Researcher: The target is the hydrogenase maturation factor HypA from Actinomycetes.

Target sequence: MHELSLCRAIAGVVQPHAEGRRVDVVHVRVGALRQVVPESLEFCWSMVRDHVDMPTAQLDLELVPAEVHCAACGRRSEITSRWSVCCPHCRSGDVEVMCGDEFLVTSVDIT

Starting minibinder: QDHFIREALASAIIGGARITVVIRERPSGSLRTDAEEPIGLTPDEAAQLRRAIRRAAREFRAQ

The two are predicted to dock like this:
């Protein structure tokens, strides 16, 4: 399951920071091109955190829309599909992703 | 809280980019660890990042 694997990966990134303290909040930035369903990710997190000794850790998601710049027509446009990364106006594939393909743990709050 | 009383940091070059781990302490004693850590690193890249995390933690404990 996609979201479950991502939550395991998040836990793996976070665990070295804990050093025996309590992890309170895990801040995650997710680009739209990652096609993550936030509710599914949060549900999977509730399952994973018990198995990795972070039972009270909250997941705080920052969702980033995906945008491309088209070299063919010069437009900057929002896109919603990783399967069709092209300019929505002229359909050119000559685009640069400006944002929206991130998946990062940005910070961790620990007590 | 934007007010921190103590911090330590360490960096590593991972995939050609510098990643910096910063550990900061609030007056309350709680910590915030800032690092823009991608998931999906290769095992070698992940090991390098973990070493940077450990270096920052050691500096933090040594004050």
């Amino acid at each position: 399951m996609h979201e479950l694997s991502l939550c395991r990966a998040i836990a793996g990134v976070v665990q070295p920071h804990a050093e025996g303290r309590r992890v309170d909040v895990v801040h995650v930035r997710v680009g739209a091109l990652r096609q993550v369903v936030p509710e599914s990710l949060e549900f999977c997190w509730s399952m994973v955190r018990d198995h990795v000794d972070m039972p009270t850790a909250q997941l705080d998601l920052e969702l980033v829309p995906a945008e491309v710049h088209c070299a063919a027509c010069g437009r900057r446009s929002e896109i919603t599909s990783r399967w069709s990364v092209c300019c929505p106006h002229c359909r050119s594939g000559d685009v640069e992703v400006m944002c929206g393909d991130e998946f990062l743990v940005t910070s961790v709050d620990i007590t | 809280q934007d007010h921190f009383i103590r911090e330590a940091l360490a960096s590593a070059i991972i995939g050609g980019a510098r990643i910096t781990v910063v550990i900061r302490e609030r007056p309350s004693g709680s910590l915030r660890t800032d690092a823009e850590e991608p998931i999906g690193l290769t095992p070698d890249e992940a090991a390098q990042l973990r070493r940077a995390i450990r270096r920052a933690a050691r500096e933090f404990r040594a004050q």

Modeller: All structures and binding effects here, however plausible, are predictions rather than measurements.

Researcher: How do the binder substitutions S30N+E37K affect the thermodynamic favourability of binding?

Modeller: It is predicted to fall sharply. Both sit in the binder's third strand, which pairs with a target strand. Ser30 only grazes the target, but Glu37 lies against target Val13 and hydrogen-bonds to its His17 and Val105 backbone. The variant has no reliable placement. Charge reversal may hurt, though neither substitution is isolated.

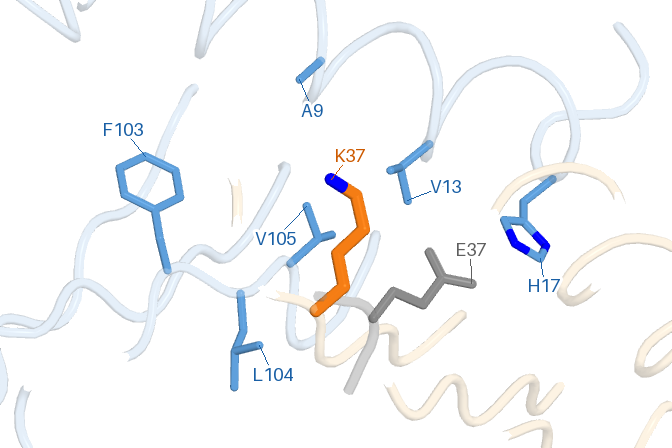
E37K near target Val13, His17 and Val105, with the old side chain gray, the new one orange and target residues blue. Here and below, any dashes link polar atoms that lie close in one sampled model; the description keeps to bonds found in a majority of the models.

Researcher: How does T33V change affinity for the target?

Modeller: It raises predicted affinity greatly, and this variant becomes the template for further substitutions. In the same strand, threonine and valine both touch target His17 and pair with the backbone of its Val108. Swapping a hydroxyl for a methyl probably suits the histidine ring while preserving a branched, strand-friendly shape.

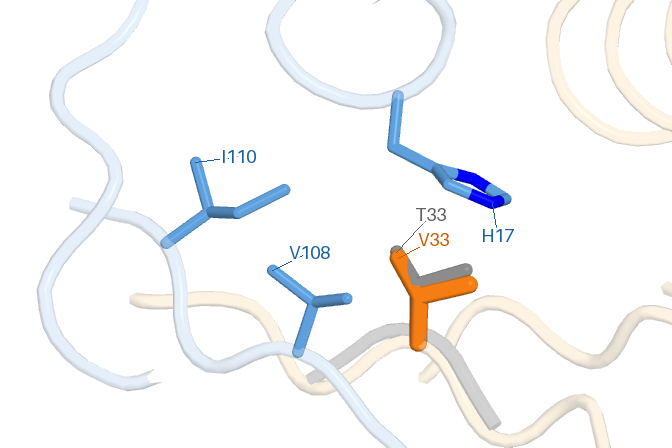
T33V beside target His17, Val108 and Ile110.

Researcher: Up, down, or flat: binding after R32H+E37R?

Modeller: Far down, by prediction. Binder Arg32 hydrogen-bonds to target Ser107, and Glu37 to target His17, whereas the variant finds no convincing binding mode. A long, positive side chain at 37 is again suspect, but again has company.

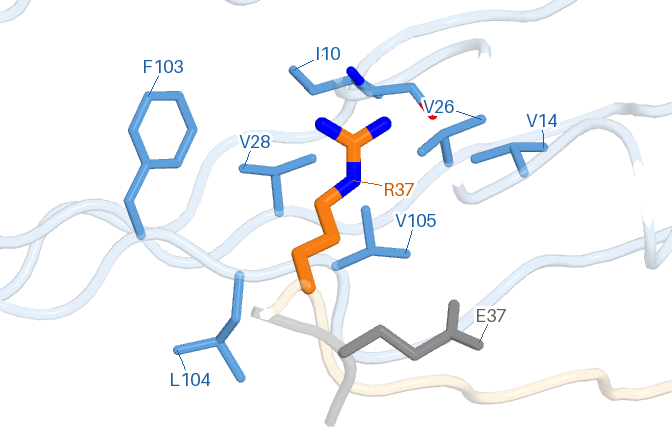
E37R overlaid on the template's pose, near target Ile10, Val14 and Phe103.

Researcher: Is binding more or less favourable with G29S+E36R?

Modeller: Much less, the prediction says, and the docking becomes uncertain. Binder Gly29 only brushes target Arg21, while Glu36 forms a salt bridge with target Arg29. Arginine could turn that attraction into repulsion, or losing glycine could strain the backbone.

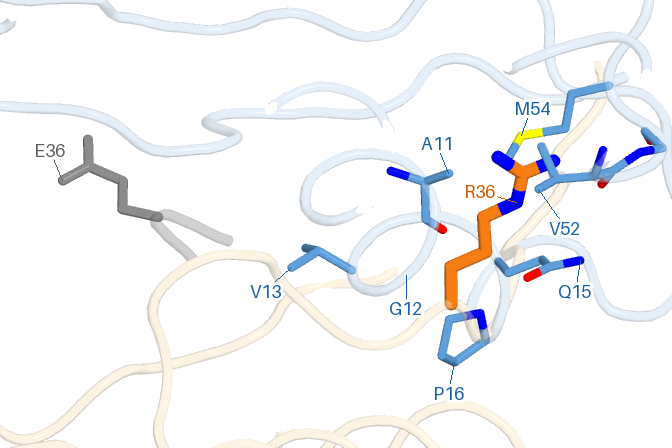
E36R overlaid on the template's pose, near target Gly12, Val13 and Pro16.

Researcher: What does E37L do to affinity?

Modeller: It is expected to lower it greatly. Leucine cannot replace glutamate's hydrogen bond to target His17, and no dependable complex emerges. Being hydrophobic is apparently not enough here.

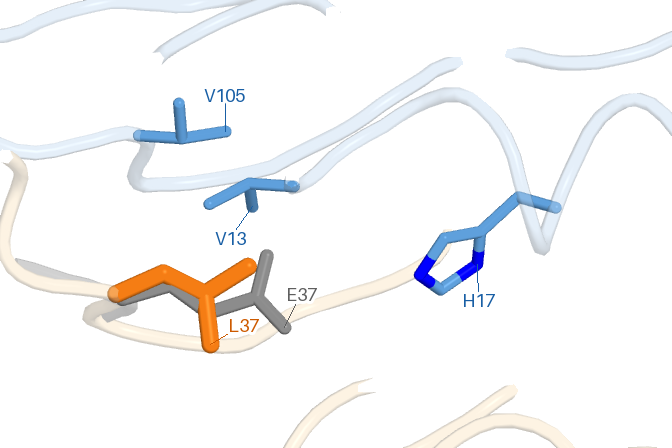
E37L beside target Val13, His17 and Val105.

Researcher: Up, down, or flat after E37V+A46M?

Modeller: Predicted binding is up, and both join Val33 in the template. Val37 gives up target His17 but retains contact with its Val13 and Val105 backbone. In the binder's helix, Met46 reaches target Val13 and Pro16, where alanine makes no lasting contact. Together they plausibly cover a nonpolar patch on the target helix, though the credit cannot be divided.

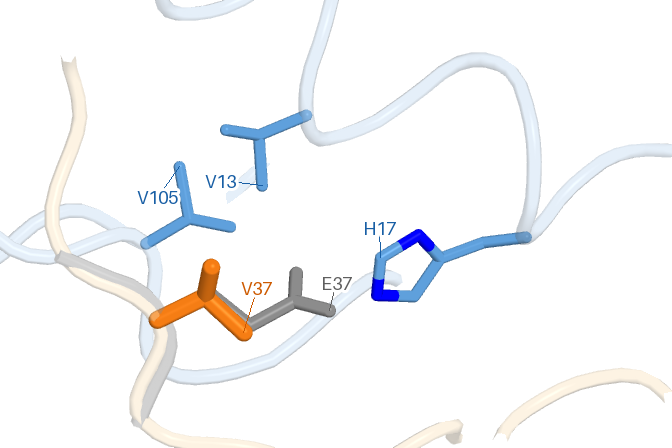
E37V beside target Val13, His17 and Val105.

Researcher: How does E36T affect the favourability of binding?

Modeller: It is essentially unaffected in the prediction, so the template stays. Threonine trades the salt bridge to target Arg29 and contact with its Thr106 for contact with its Leu104. The bridge looks dispensable.

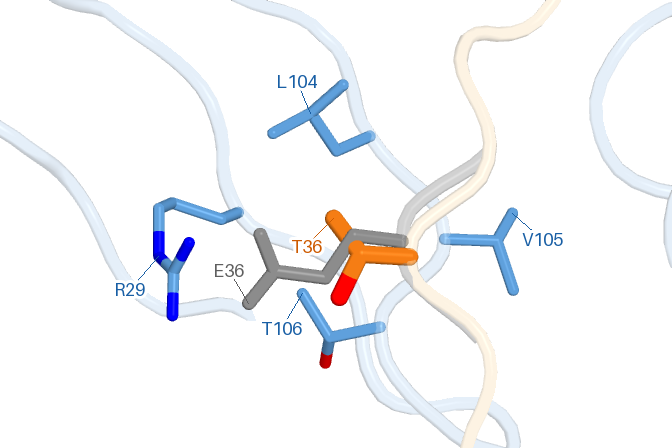
E36T near target Arg29, Leu104 and Thr106.

Researcher: How does A10R change affinity?

Modeller: Computed affinity drops steeply. Neither residue at this position in the binder's first strand steadily touches the target, so contacts don't explain it. The bulky, charged arginine may disturb the binder's own fold.

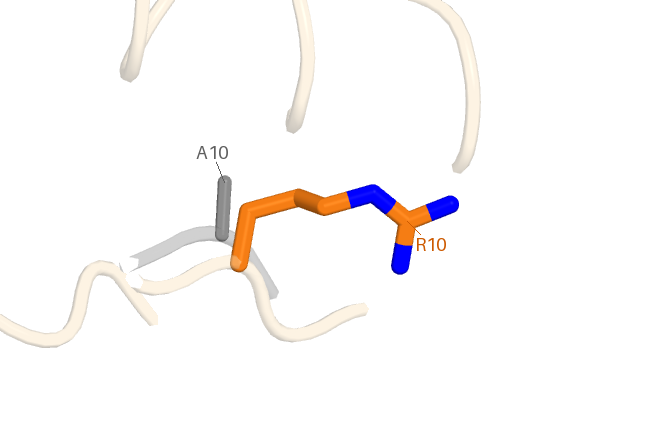
A10R, with no target residue close enough to draw.

Researcher: Up, down, or flat with D34H+L49F?

Modeller: Flat, as modelled, and neither is kept. Both original residues only skim the target. The strand's His34 now hydrogen-bonds to the backbone of target Thr106, and the helix's Phe49 meets target His17. Added contacts need not bring a net benefit.

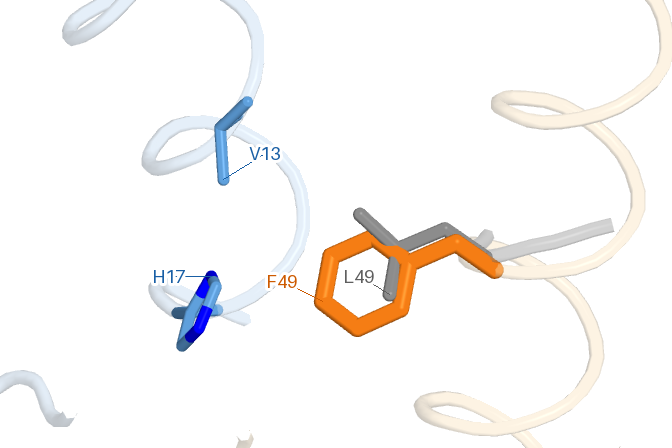
L49F near target Val13 and His17.

Researcher: Does E36A make binding more or less favourable?

Modeller: It is predicted to stay about the same, so Glu36 remains. Alanine loses the bridge to target Arg29 and hardly reaches the target strand, further evidence that this side chain contributes little.

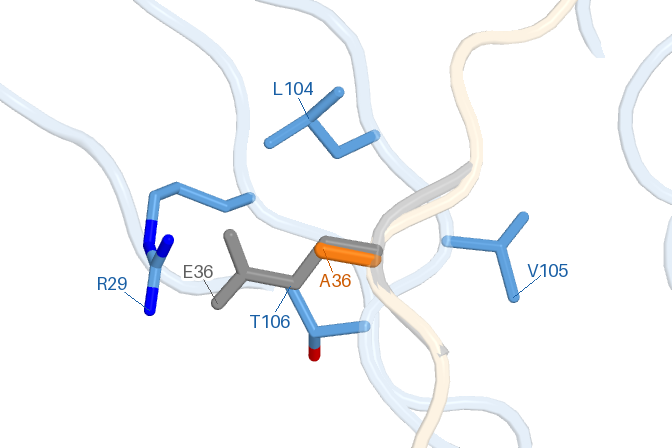
E36A near target Arg29, Leu104 and Thr106.

Researcher: What happens to affinity with R26P+E36Q?

Modeller: A large fall is predicted. In the binder's second strand, Pro26 loses arginine's salt bridge to target Asp109, while Gln36 still reaches target Arg29 through a hydrogen bond. Since position 36 tolerates alanine and threonine, proline is the likelier cause, through the lost bridge or a distorted strand.

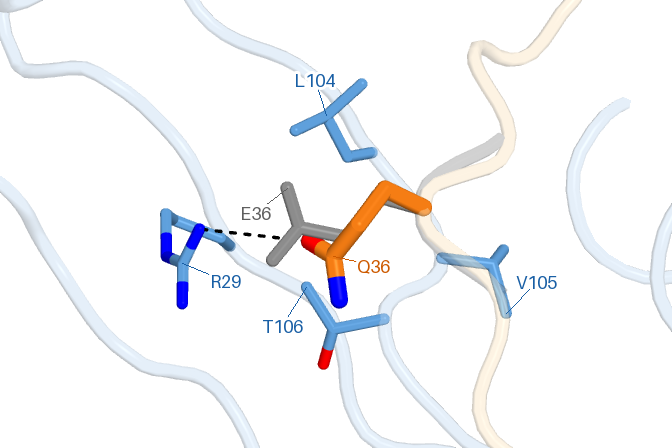
E36Q near target Arg29, Leu104 and Thr106.

Researcher: Up, down, or flat: binding after V33F+P38Y?

Modeller: Far down in the prediction. Phe33 keeps valine's contacts and adds target Ile110, which binder Leu31 stops packing against. Tyr38, like proline, rests on target Leu104. The rings may crowd the paired strands, but either could be responsible.

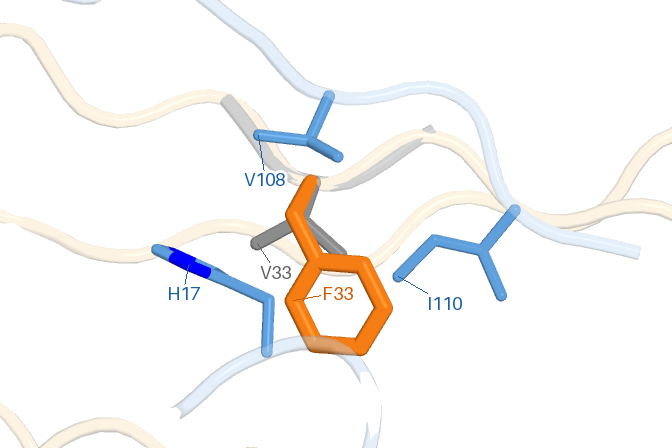
V33F beside target His17, Val108 and Ile110.

Researcher: How is the favourability of binding affected by L31Q?

Modeller: Hardly at all, as computed, and Leu31 stays. Glutamine exchanges packing against target Arg21 and Ile110 for a hydrogen bond to that arginine, and binder Met46 loses its contacts too. Backbone pairing with target Ile110 survives, and may matter more than the side chain.

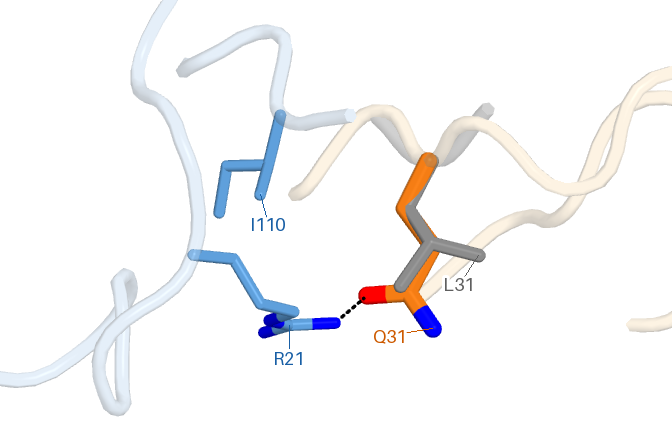
L31Q beside target Arg21 and Ile110.

Researcher: How does V37I+M46F change affinity?

Modeller: It lowers expected affinity severely. Ile37 keeps valine's contacts, while Phe46 holds target Val13 but touches its Gly12 instead of Pro16. Binder Leu31 and Glu36 also lose packing. Two larger residues around the same valine may shift the binder, though their effects are not separated.

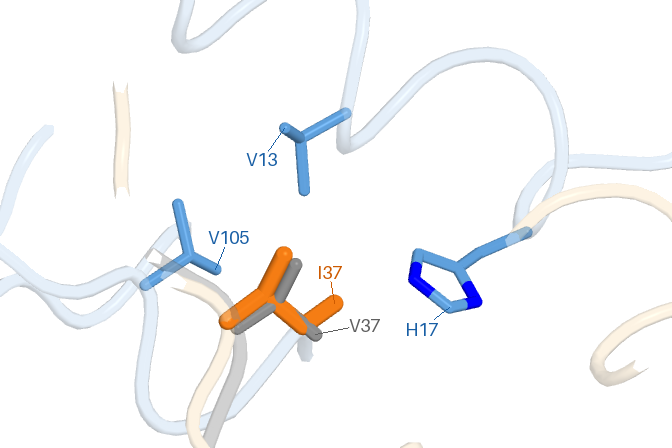
V37I beside target Val13, His17 and Val105.

Researcher: Up, down, or flat with E36D+V37M?

Modeller: Down, by prediction. Asp36 exchanges the bridge to target Arg29 for contact with its Leu104. Met37 extends its packing from target Val13 to His17 and Val105, but binder Ile39, in the following loop, loses its backbone hydrogen bond to target Phe103. The longer methionine may pry open that end of the pairing.

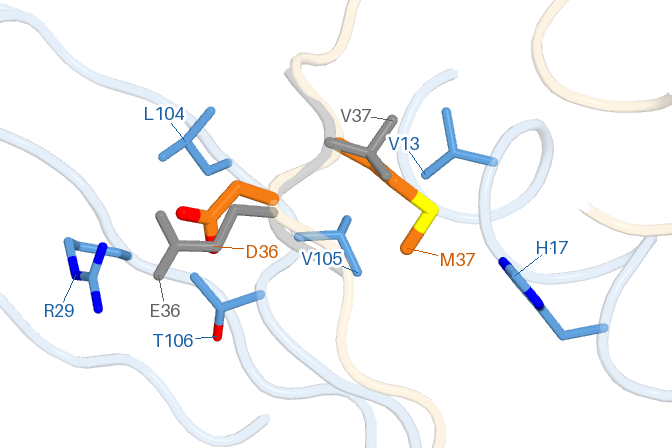
E36D+V37M near target Val13, His17, Arg29 and Leu104.

Researcher: What does A35F do to the favourability of binding?

Modeller: It goes down steeply in the model. Alanine simply pairs with the backbone of target Thr106. Phenylalanine keeps that bond and presses against target Val13, His17, Val105, Ser107 and Val108, while binder Met46 loses target Pro16. The ring probably overfills the space between the target's helix and strand.

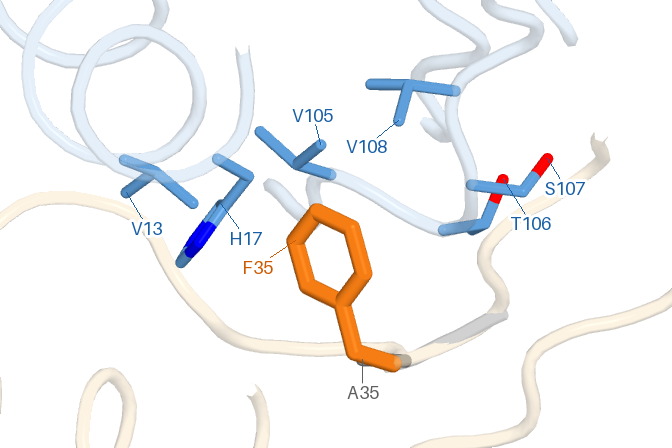
A35F among target Val13, His17, Val105 and Val108.

Researcher: How does M46V+L49K change affinity?

Modeller: Predicted affinity falls a long way. Val46 lacks methionine's reach to target Val13 and Pro16, and Lys49 loses leucine's faint touch on that valine. Shortening one helix residue and charging another plausibly leaves the nonpolar patch poorly covered, though neither is tested alone.

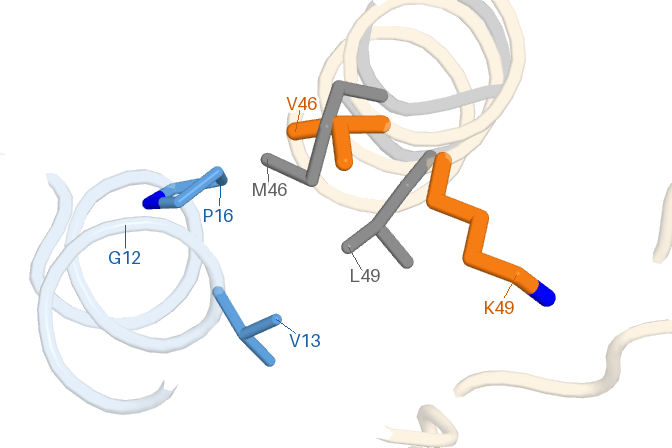
M46V+L49K near target Gly12, Val13 and Pro16.

Researcher: Which design ranks best overall?

Modeller: The template carrying T33V+E37V+A46M, which has a confidently modelled interface and is predicted to bind far better than the start.

Its sequence: QDHFIREALASAIIGGARITVVIRERPSGSLRVDAEVPIGLTPDEMAQLRRAIRRAAREFRAQ

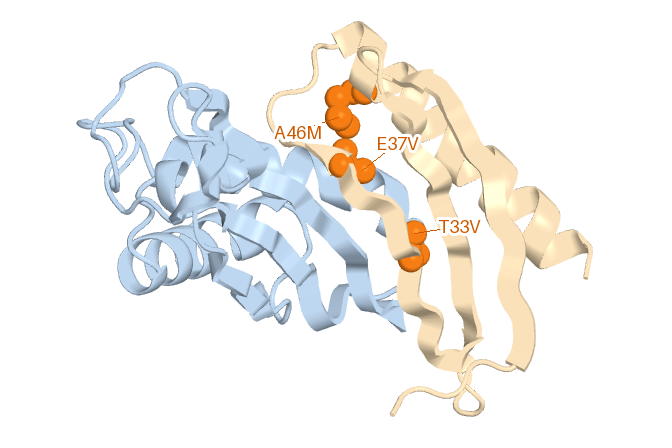
The final complex, with the target pale blue, the binder pale orange and the substituted side chains as orange spheres.

Researcher: What does this target want from a binder?

Modeller: The predictions favour an extended backbone, with binder positions 31, 33, 35, 37 and 39 hydrogen-bonded to target Ile110, Val108, Thr106, Val105 and Phe103. Facing the target helix, they favour compact nonpolar side chains: Val33, Ala35, and Val37 together with Met46, which reaches target Val13 and Pro16. Binder Ile39, Arg50 and Ile53 also cover that helix. Binder Arg26, bridging to target Asp109, seems worth keeping, while positions 31, 34, 36 and 49 tolerate some change.

They disfavour phenylalanine at binder position 35, arginine at 10 and leucine at 37, at least alongside Ala46. With less certainty, because the substitutions come in pairs, they also disfavour lysine, arginine, isoleucine or methionine at 37, phenylalanine at 33, phenylalanine or valine at 46, and proline at 26. Side chains that fit the space appear to matter more than extra contacts.